# Reading the interface between a minibinder and HypA

The target was the hydrogenase maturation nickel metallochaperone HypA, from Phycisphaerae.

Target sequence: MHEMSLAVDLMELVKRYVPPSAYLMTVTVRIGPMHGVVAEALQWAWSAVRGQSAWPQAKLVIETPPWRLSCPRCGRLWEPATVDEHCTCGSVHADIEGGDEFALVSVEVADSDESVENQPRPEVVGHCGLATVV

Starting minibinder: QDFENLTVEELVSMSAEELLQLKQSNPPAYPGFFDFLIVVKRDWEKIRELRLGEGYLSIRFKNGTRVVFPPKFSSEEERRMIEELIRRLQQ

Backbone model:
């Protein structure tokens, strides 16, 4: 899969959640191992894409979940050394579990404009005191 | 596994570390939701406000930043479950 195409697609997805007037600090994406993405190459593609956007400063965090196999015979689930590894029960076939993820996990923005938060809502979540991540 | 195999009560009772382990071993279909929940449980002291908007969950921090998690609601039932979960987390 071409890392530039992924970076363009990711930016279009981010635009659905972040108005151009907001200060986008961080984008977190999860990319499964079946995509064959080189994280450094995606970072370079992202820097090119963000440089032509409203958010040339936006950092990219890439989550890369490990391979998982499951045994159709005994149900064992494990992280293999190779994708063709056999189950300890002797089964020569294993199913690949997941691995095709390409998903926007979160975006972090500086909260500089309360008018974005001023819409009536059918459900408003109350107050609490927890901290920042990503 | 995703949250469809867990009850609201189970999700409320799980620690941030347990949720992280679950996310890593069985990545969920809605990847931003577990990250939202982990942040809520780990960083409670720094949060000013939780919000459920149209097509997103957000955390407003005391330091003036906001993190937005874009869960996909496939049904009104999922939305209601997430609304109940948020309500329970604030208790």

All structures and effects on binding described here were computed predictions, not measurements.

## The binder's third helix and third strand

The first variant, D43Y, was predicted to bind far more weakly than the starting design. Binder Asp43, in the third helix, had no consistent target contact, and with tyrosine there the binder could not be placed reliably. A bulky ring in place of a small acid may have disturbed the binder itself, but the contacts gave no explanation.

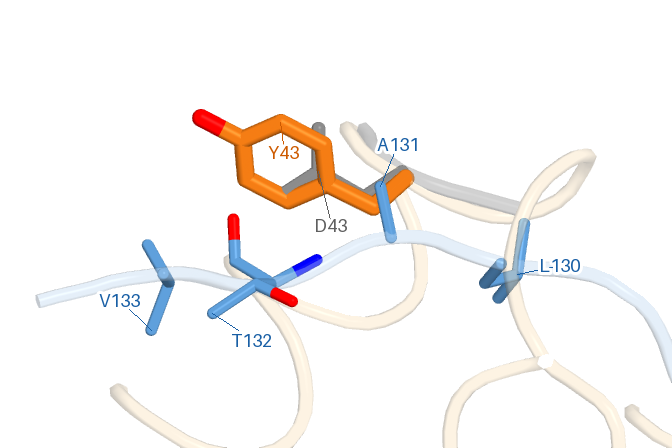
D43Y overlaid on the earlier pose, with the old side chain gray, the new one orange, and target Leu130, Ala131, Thr132 and Val133 blue. These views use one predicted model apiece and draw its polar contacts as dashes; the text follows the consensus of the predictions, so the two can differ.

G64R was predicted to strengthen binding and was carried forward. In the binder's third strand, glycine and arginine both made a backbone hydrogen bond with target Asp111. The binder shifted, bringing its Thr65 against target Ala110 and easing its Lys23 off target Arg30. The arginine formed no salt bridge, so it may have helped through backbone shape or a general attraction to this acidic stretch.

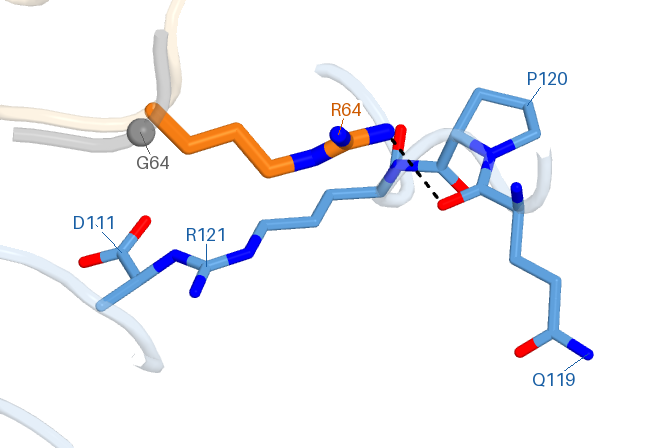
G64R, with the old binder overlaid on the new pose, beside target Asp111, Gln119, Pro120 and Arg121.

With R51A/R66E/V68I, predicted binding was weaker than for the best design so far. Binder Arg66 had paired its backbone with target Val109 and formed a salt bridge with Asp111, while binder Val68 had paired with target Val107. Those bonds disappeared in a different pose, although binder Ala51 now met target Pro122 and Val124. Repulsion between the new glutamate and target Asp111 was plausible, but that swap was not isolated.

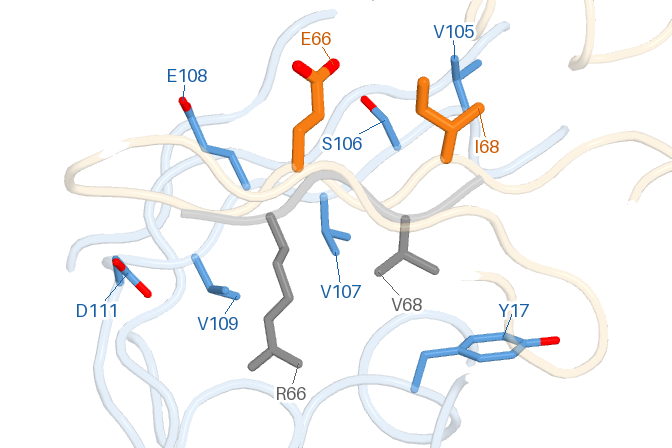
R66E and V68I with target Tyr17, Val105 through Val109, and Asp111.

P31V/T65R/V68I was predicted to bind more tightly, and these swaps joined G64R in the best design so far. In the binder's third helix, Val31 traded proline's backbone hydrogen bond to target Arg30 for packing against Arg30 and Val105. Binder Arg65 kept threonine's contact with target Ala110, reached Met25 and formed a salt bridge with Glu108.

Binder Ile68 retained valine's contacts with target Tyr17 and Val107 and also touched Pro19, Val109 and Pro120, a nonpolar cluster suited to a slightly larger aliphatic side chain. As the pose shifted, binder Tyr56 engaged target Gln119, Pro120 and Pro122, while binder Asp35 lost its salt bridge to target Arg30. No single swap could be credited with the gain.

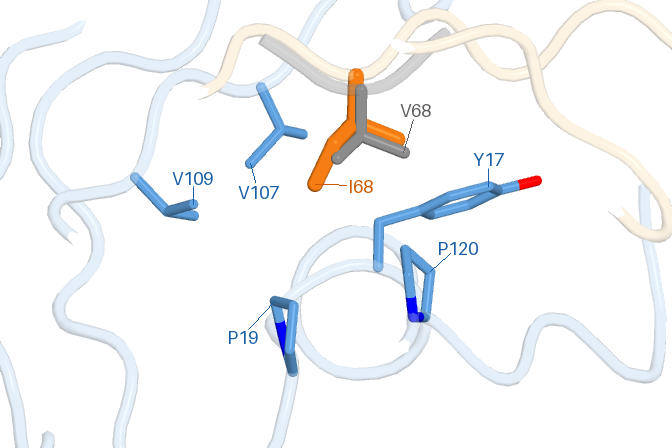
V68I, with the old binder overlaid on the new pose, among target Tyr17, Pro19, Val107, Val109 and Pro120.

K23R/P28S/D43Y was expected to be a far weaker binder. In the binder's second helix, Arg23 lost lysine's salt bridge to target Glu63 yet stayed near the positive Arg30, leaving repulsion without the compensating attraction. Binder Ser28 exchanged proline's packing against target Glu101 for hydrogen bonds to Arg68 and Glu97. Binder Tyr43 found no lasting partner, and binder Val31 and Asp35 both left target Val105.

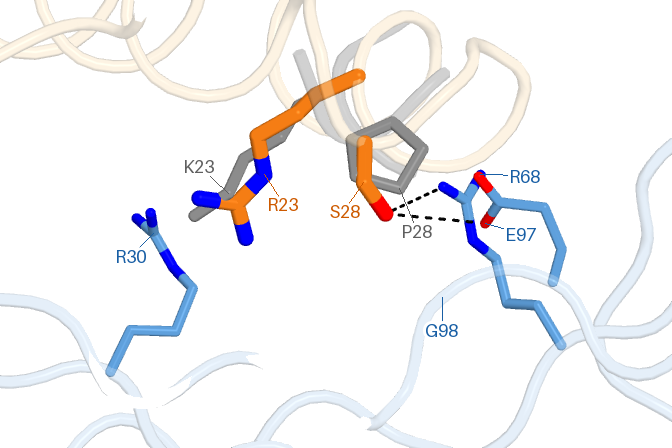
P28S and K23R, with the old binder overlaid on the new pose, near target Arg30, Arg68, Glu97 and Gly98.

On its own, R66N was predicted to weaken binding greatly. Binder Asn66 preserved the backbone bond to target Val109 but lost arginine's packing and salt bridge with Asp111 and its hydrogen bond to the Asn118 backbone. Binder Tyr56 also let go of target Gln119 and Pro120. This suggested that backbone pairing was not enough here, and that arginine's long, charged side chain mattered.

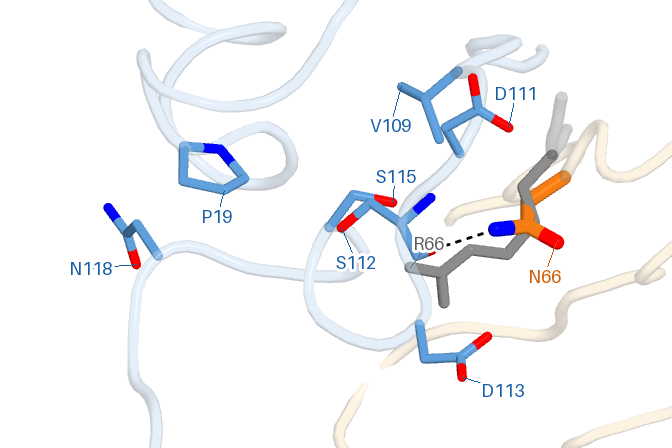
R66N with target residues including Val109, Asp111 and Asn118.

## The binder's loops and target Tyr17

Predicted binding was weaker for D43Y/P70I/S75T. In the loop after the binder's third strand, Ile70 rested against target Tyr17 and Leu104 as proline had. It also added a backbone hydrogen bond with target Val105; unlike proline, isoleucine has an amide hydrogen to donate. Binder positions 43 and 75 had no regular partners before or after, and binder Asp35 and Tyr56 lost contacts. With D43Y present, the effect of P70I could not be separated out.

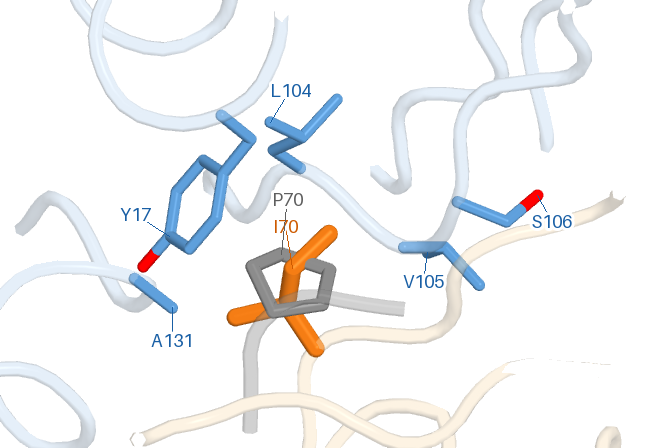
P70I beside target Tyr17, Leu104, Val105, Ser106 and Ala131.

G55D/R64G/P70I was predicted to be harmful. Binder Asp55, in a loop, hydrogen-bonded to target Tyr17, which glycine had only grazed, and binder Ile70 again paired with target Val105. Restoring binder Gly64 kept the backbone bond to target Asp111 but undid an earlier favorable swap. Binder Tyr56 also left target Pro120 and Pro122, so the added hydrogen bonds came with lost packing.

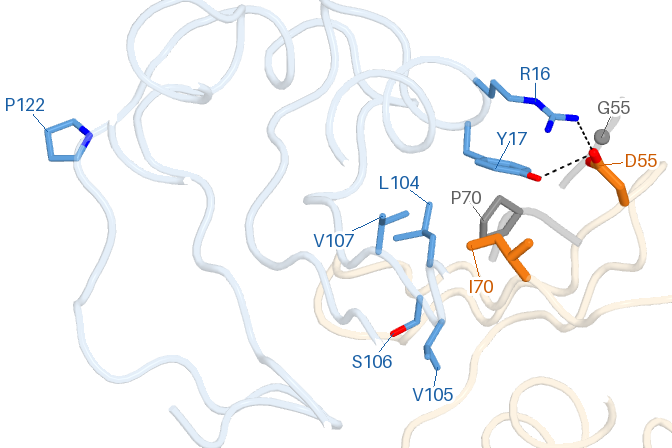
P70I and G55D with target residues including Tyr17, Leu104, Val105 and Pro122.

The variant K23R/G32A/I68Y was predicted to bind more weakly. Binder Tyr68 kept the backbone bond with target Val107 and reached Asn118 and Gln119, but gave up isoleucine's contacts with Tyr17 and Pro19. Perhaps the long ring fitted that nonpolar cluster less well. Binder Arg23 again lacked the salt bridge to target Glu63, binder Ala32 made no stable contact, and neighboring Val31 came away from target Arg30 and Val105. Any of these could have contributed.

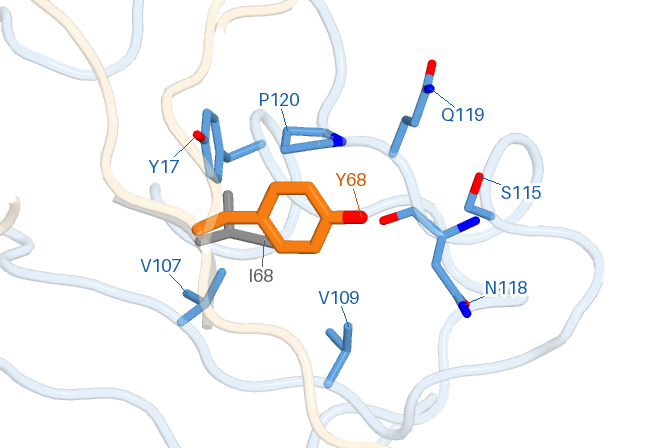
I68Y among target residues including Tyr17, Val107, Val109, Asn118 and Pro120.

## The binder's sheet and neighboring helices

P28Y/E54D/R66K was expected to be a weaker binder than the best design so far. Binder Tyr28 kept proline's contact with target Glu101 and added Pro65, Pro66 and Arg68, while binder Asp54 lost glutamate's faint touch on target Pro122. Binder Lys66 lay against target Ser106, without arginine's bonds to Val109, Asp111 and Asn118. Positive charge alone may not replace arginine's broad, hydrogen-bonding tip, though the accompanying swaps left this uncertain.

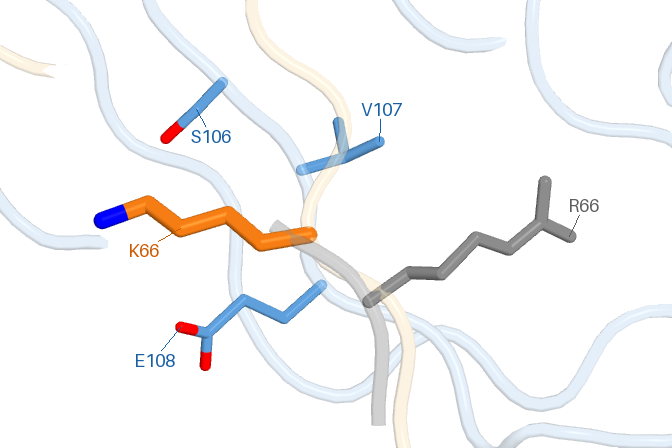
R66K, with the old binder overlaid on the new pose, beside target Ser106, Val107 and Glu108.

P28Q/Y56W/R66K was also predicted to weaken binding. The binder adopted another pose, in which its Trp56, in the second strand, met target Val133 instead of tyrosine's partners Gln119, Pro120 and Pro122. Binder Gln28 only skimmed the region around target Glu101, and binder Lys66 merely brushed target Ser106 through Glu108. Changing two well-connected side chains at once may have left too little to hold the earlier alignment.

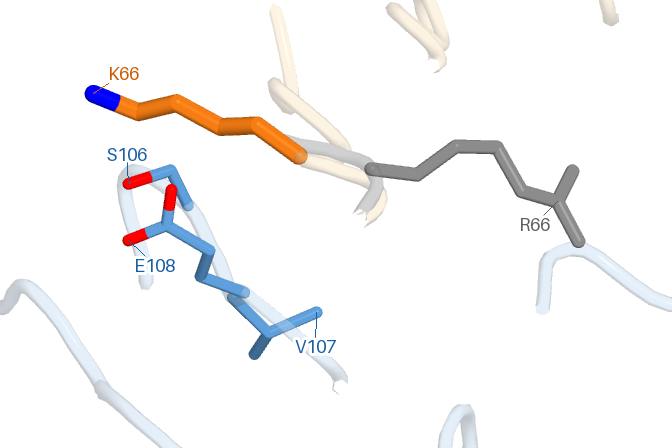
R66K near target Ser106, Val107 and Glu108, with the old binder superimposed on the new pose.

For V31I/E54Q/R66H, predicted binding was far weaker. Binder Ile31 held on to target Arg30 but lost Val105, and binder Gln54 remained peripheral. The shorter, mostly neutral His66 of the binder bonded to target Ser106 in place of arginine's partners. The backbone bonds to target Asp111 and Val109 passed from binder positions 64 and 66 to 63 and 65, suggesting that the strand had slipped by one residue.

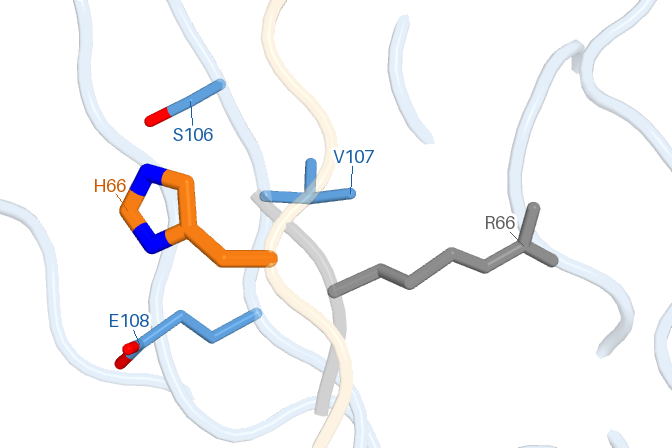
R66H, with the old binder overlaid on the new pose, beside target Ser106, Val107 and Glu108.

D43Y alone, now made on the best design so far, was predicted to be very harmful. Neither residue at binder position 43 had a persistent target contact, yet the binder docked differently. Direct contacts again failed to explain the result, which pointed tentatively to an effect on the binder's own structure.

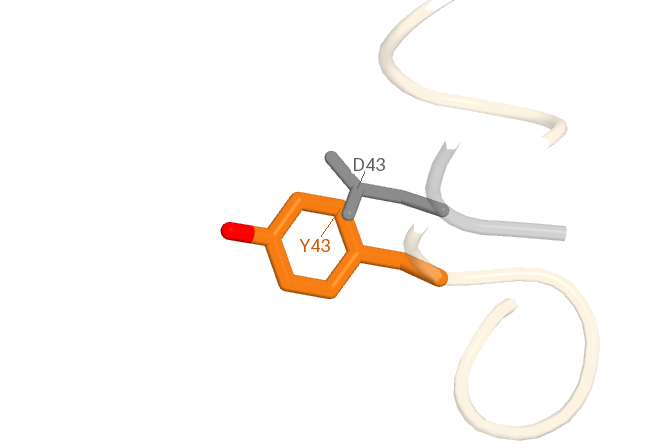
D43Y, with no target residue near enough to be drawn.

K23R/A29D/Y56F was predicted to bind more weakly. Binder Phe56 lacked tyrosine's hydroxyl, lost the hydrogen bond to target Gln119 and the packing against Pro120 and Pro122, and only grazed Tyr17. Binder Asp29 gave up alanine's contact with target Val134, a nonpolar partner poorly suited to a charge. Binder Arg23 kept the salt bridge to target Glu63 this time, so that bond could not explain the decline.

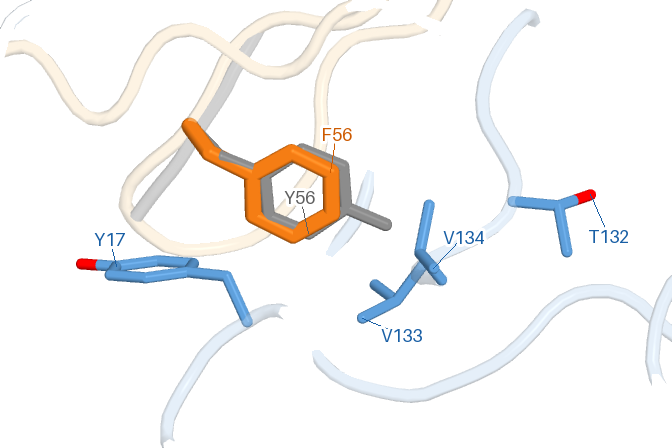
Y56F, with the old binder overlaid on the new pose, near target Tyr17, Thr132, Val133 and Val134.

K23R/R66H/K72Y was expected to be a much weaker binder. Binder Arg23 preserved lysine's contacts, but binder His66 again bonded to target Ser106 at the expense of Val109, Asp111 and Asn118. In the following binder loop, Tyr72 lost lysine's packing against target Val125. Although not isolated, the histidine fitted the pattern of the other replacements for binder Arg66.

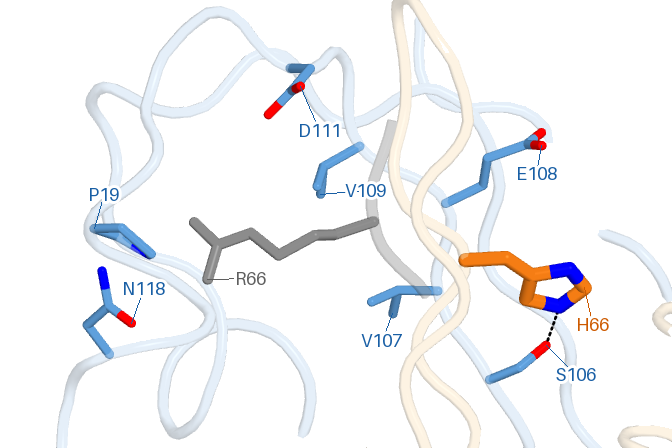
R66H with target residues including Ser106, Val109, Asp111 and Asn118.

R64G/R65T/P70I was predicted to weaken binding sharply. Binder Gly64 still paired with target Asp111, and binder Thr65 still touched target Met25, but the Ala110 contact and Glu108 salt bridge were gone. Binder Ile70 added its backbone bond to target Val105, while binder Tyr56 lost target Gln119 and Pro122. Removing two positive charges beside an acidic strand plausibly cost more than the new bond supplied.

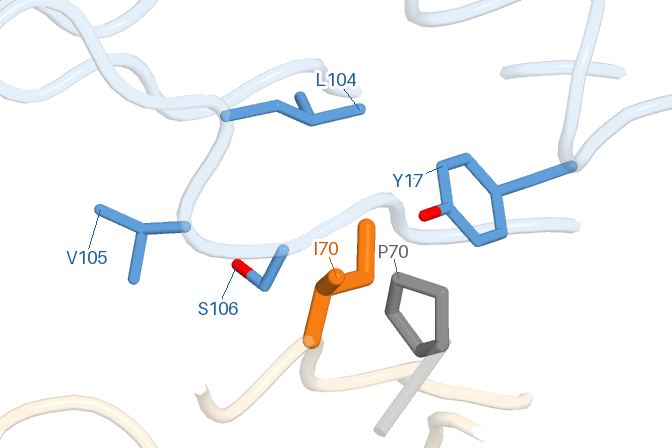
P70I beside target Tyr17, Leu104, Val105 and Ser106.

## The interface as a whole

The best design overall carried P31V/G64R/T65R/V68I. It was predicted to bind far more tightly than the start, with a confidently modelled interface.

Final sequence: QDFENLTVEELVSMSAEELLQLKQSNPPAYVGFFDFLIVVKRDWEKIRELRLGEGYLSIRFKNRRRVIFPPKFSSEEERRMIEELIRRLQQ

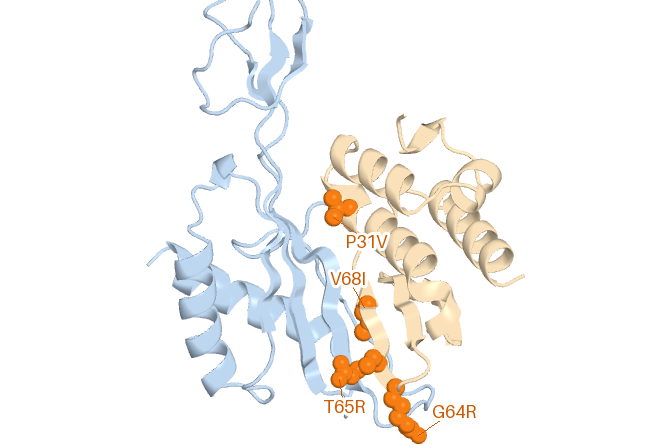
The final complex, with the target pale blue, the binder pale orange and the side chains changed by P31V/G64R/T65R/V68I as orange spheres.

The predictions favored a binder strand whose positions 64, 66 and 68 paired with the backbone of target Asp111, Val109 and Val107. They favored arginine at binder positions 64 to 66, with salt bridges from 65 to target Glu108 and from 66 to target Asp111; single swaps supported 64 and 66 directly. On the less certain evidence of combined swaps, they preferred a branched aliphatic residue at binder position 68 against target Tyr17 and Pro19, a compact nonpolar one at 31 against target Val105, and tyrosine at 56 for target Gln119 and the nearby prolines.

The predictions argued against tyrosine at binder position 43 and against replacing binder Arg66, even with lysine. No variant containing K23R or P70I improved predicted binding, though neither swap was tried alone. New hydrogen bonds were generally a poor trade when the binder shifted and surrendered its existing packing and salt bridges.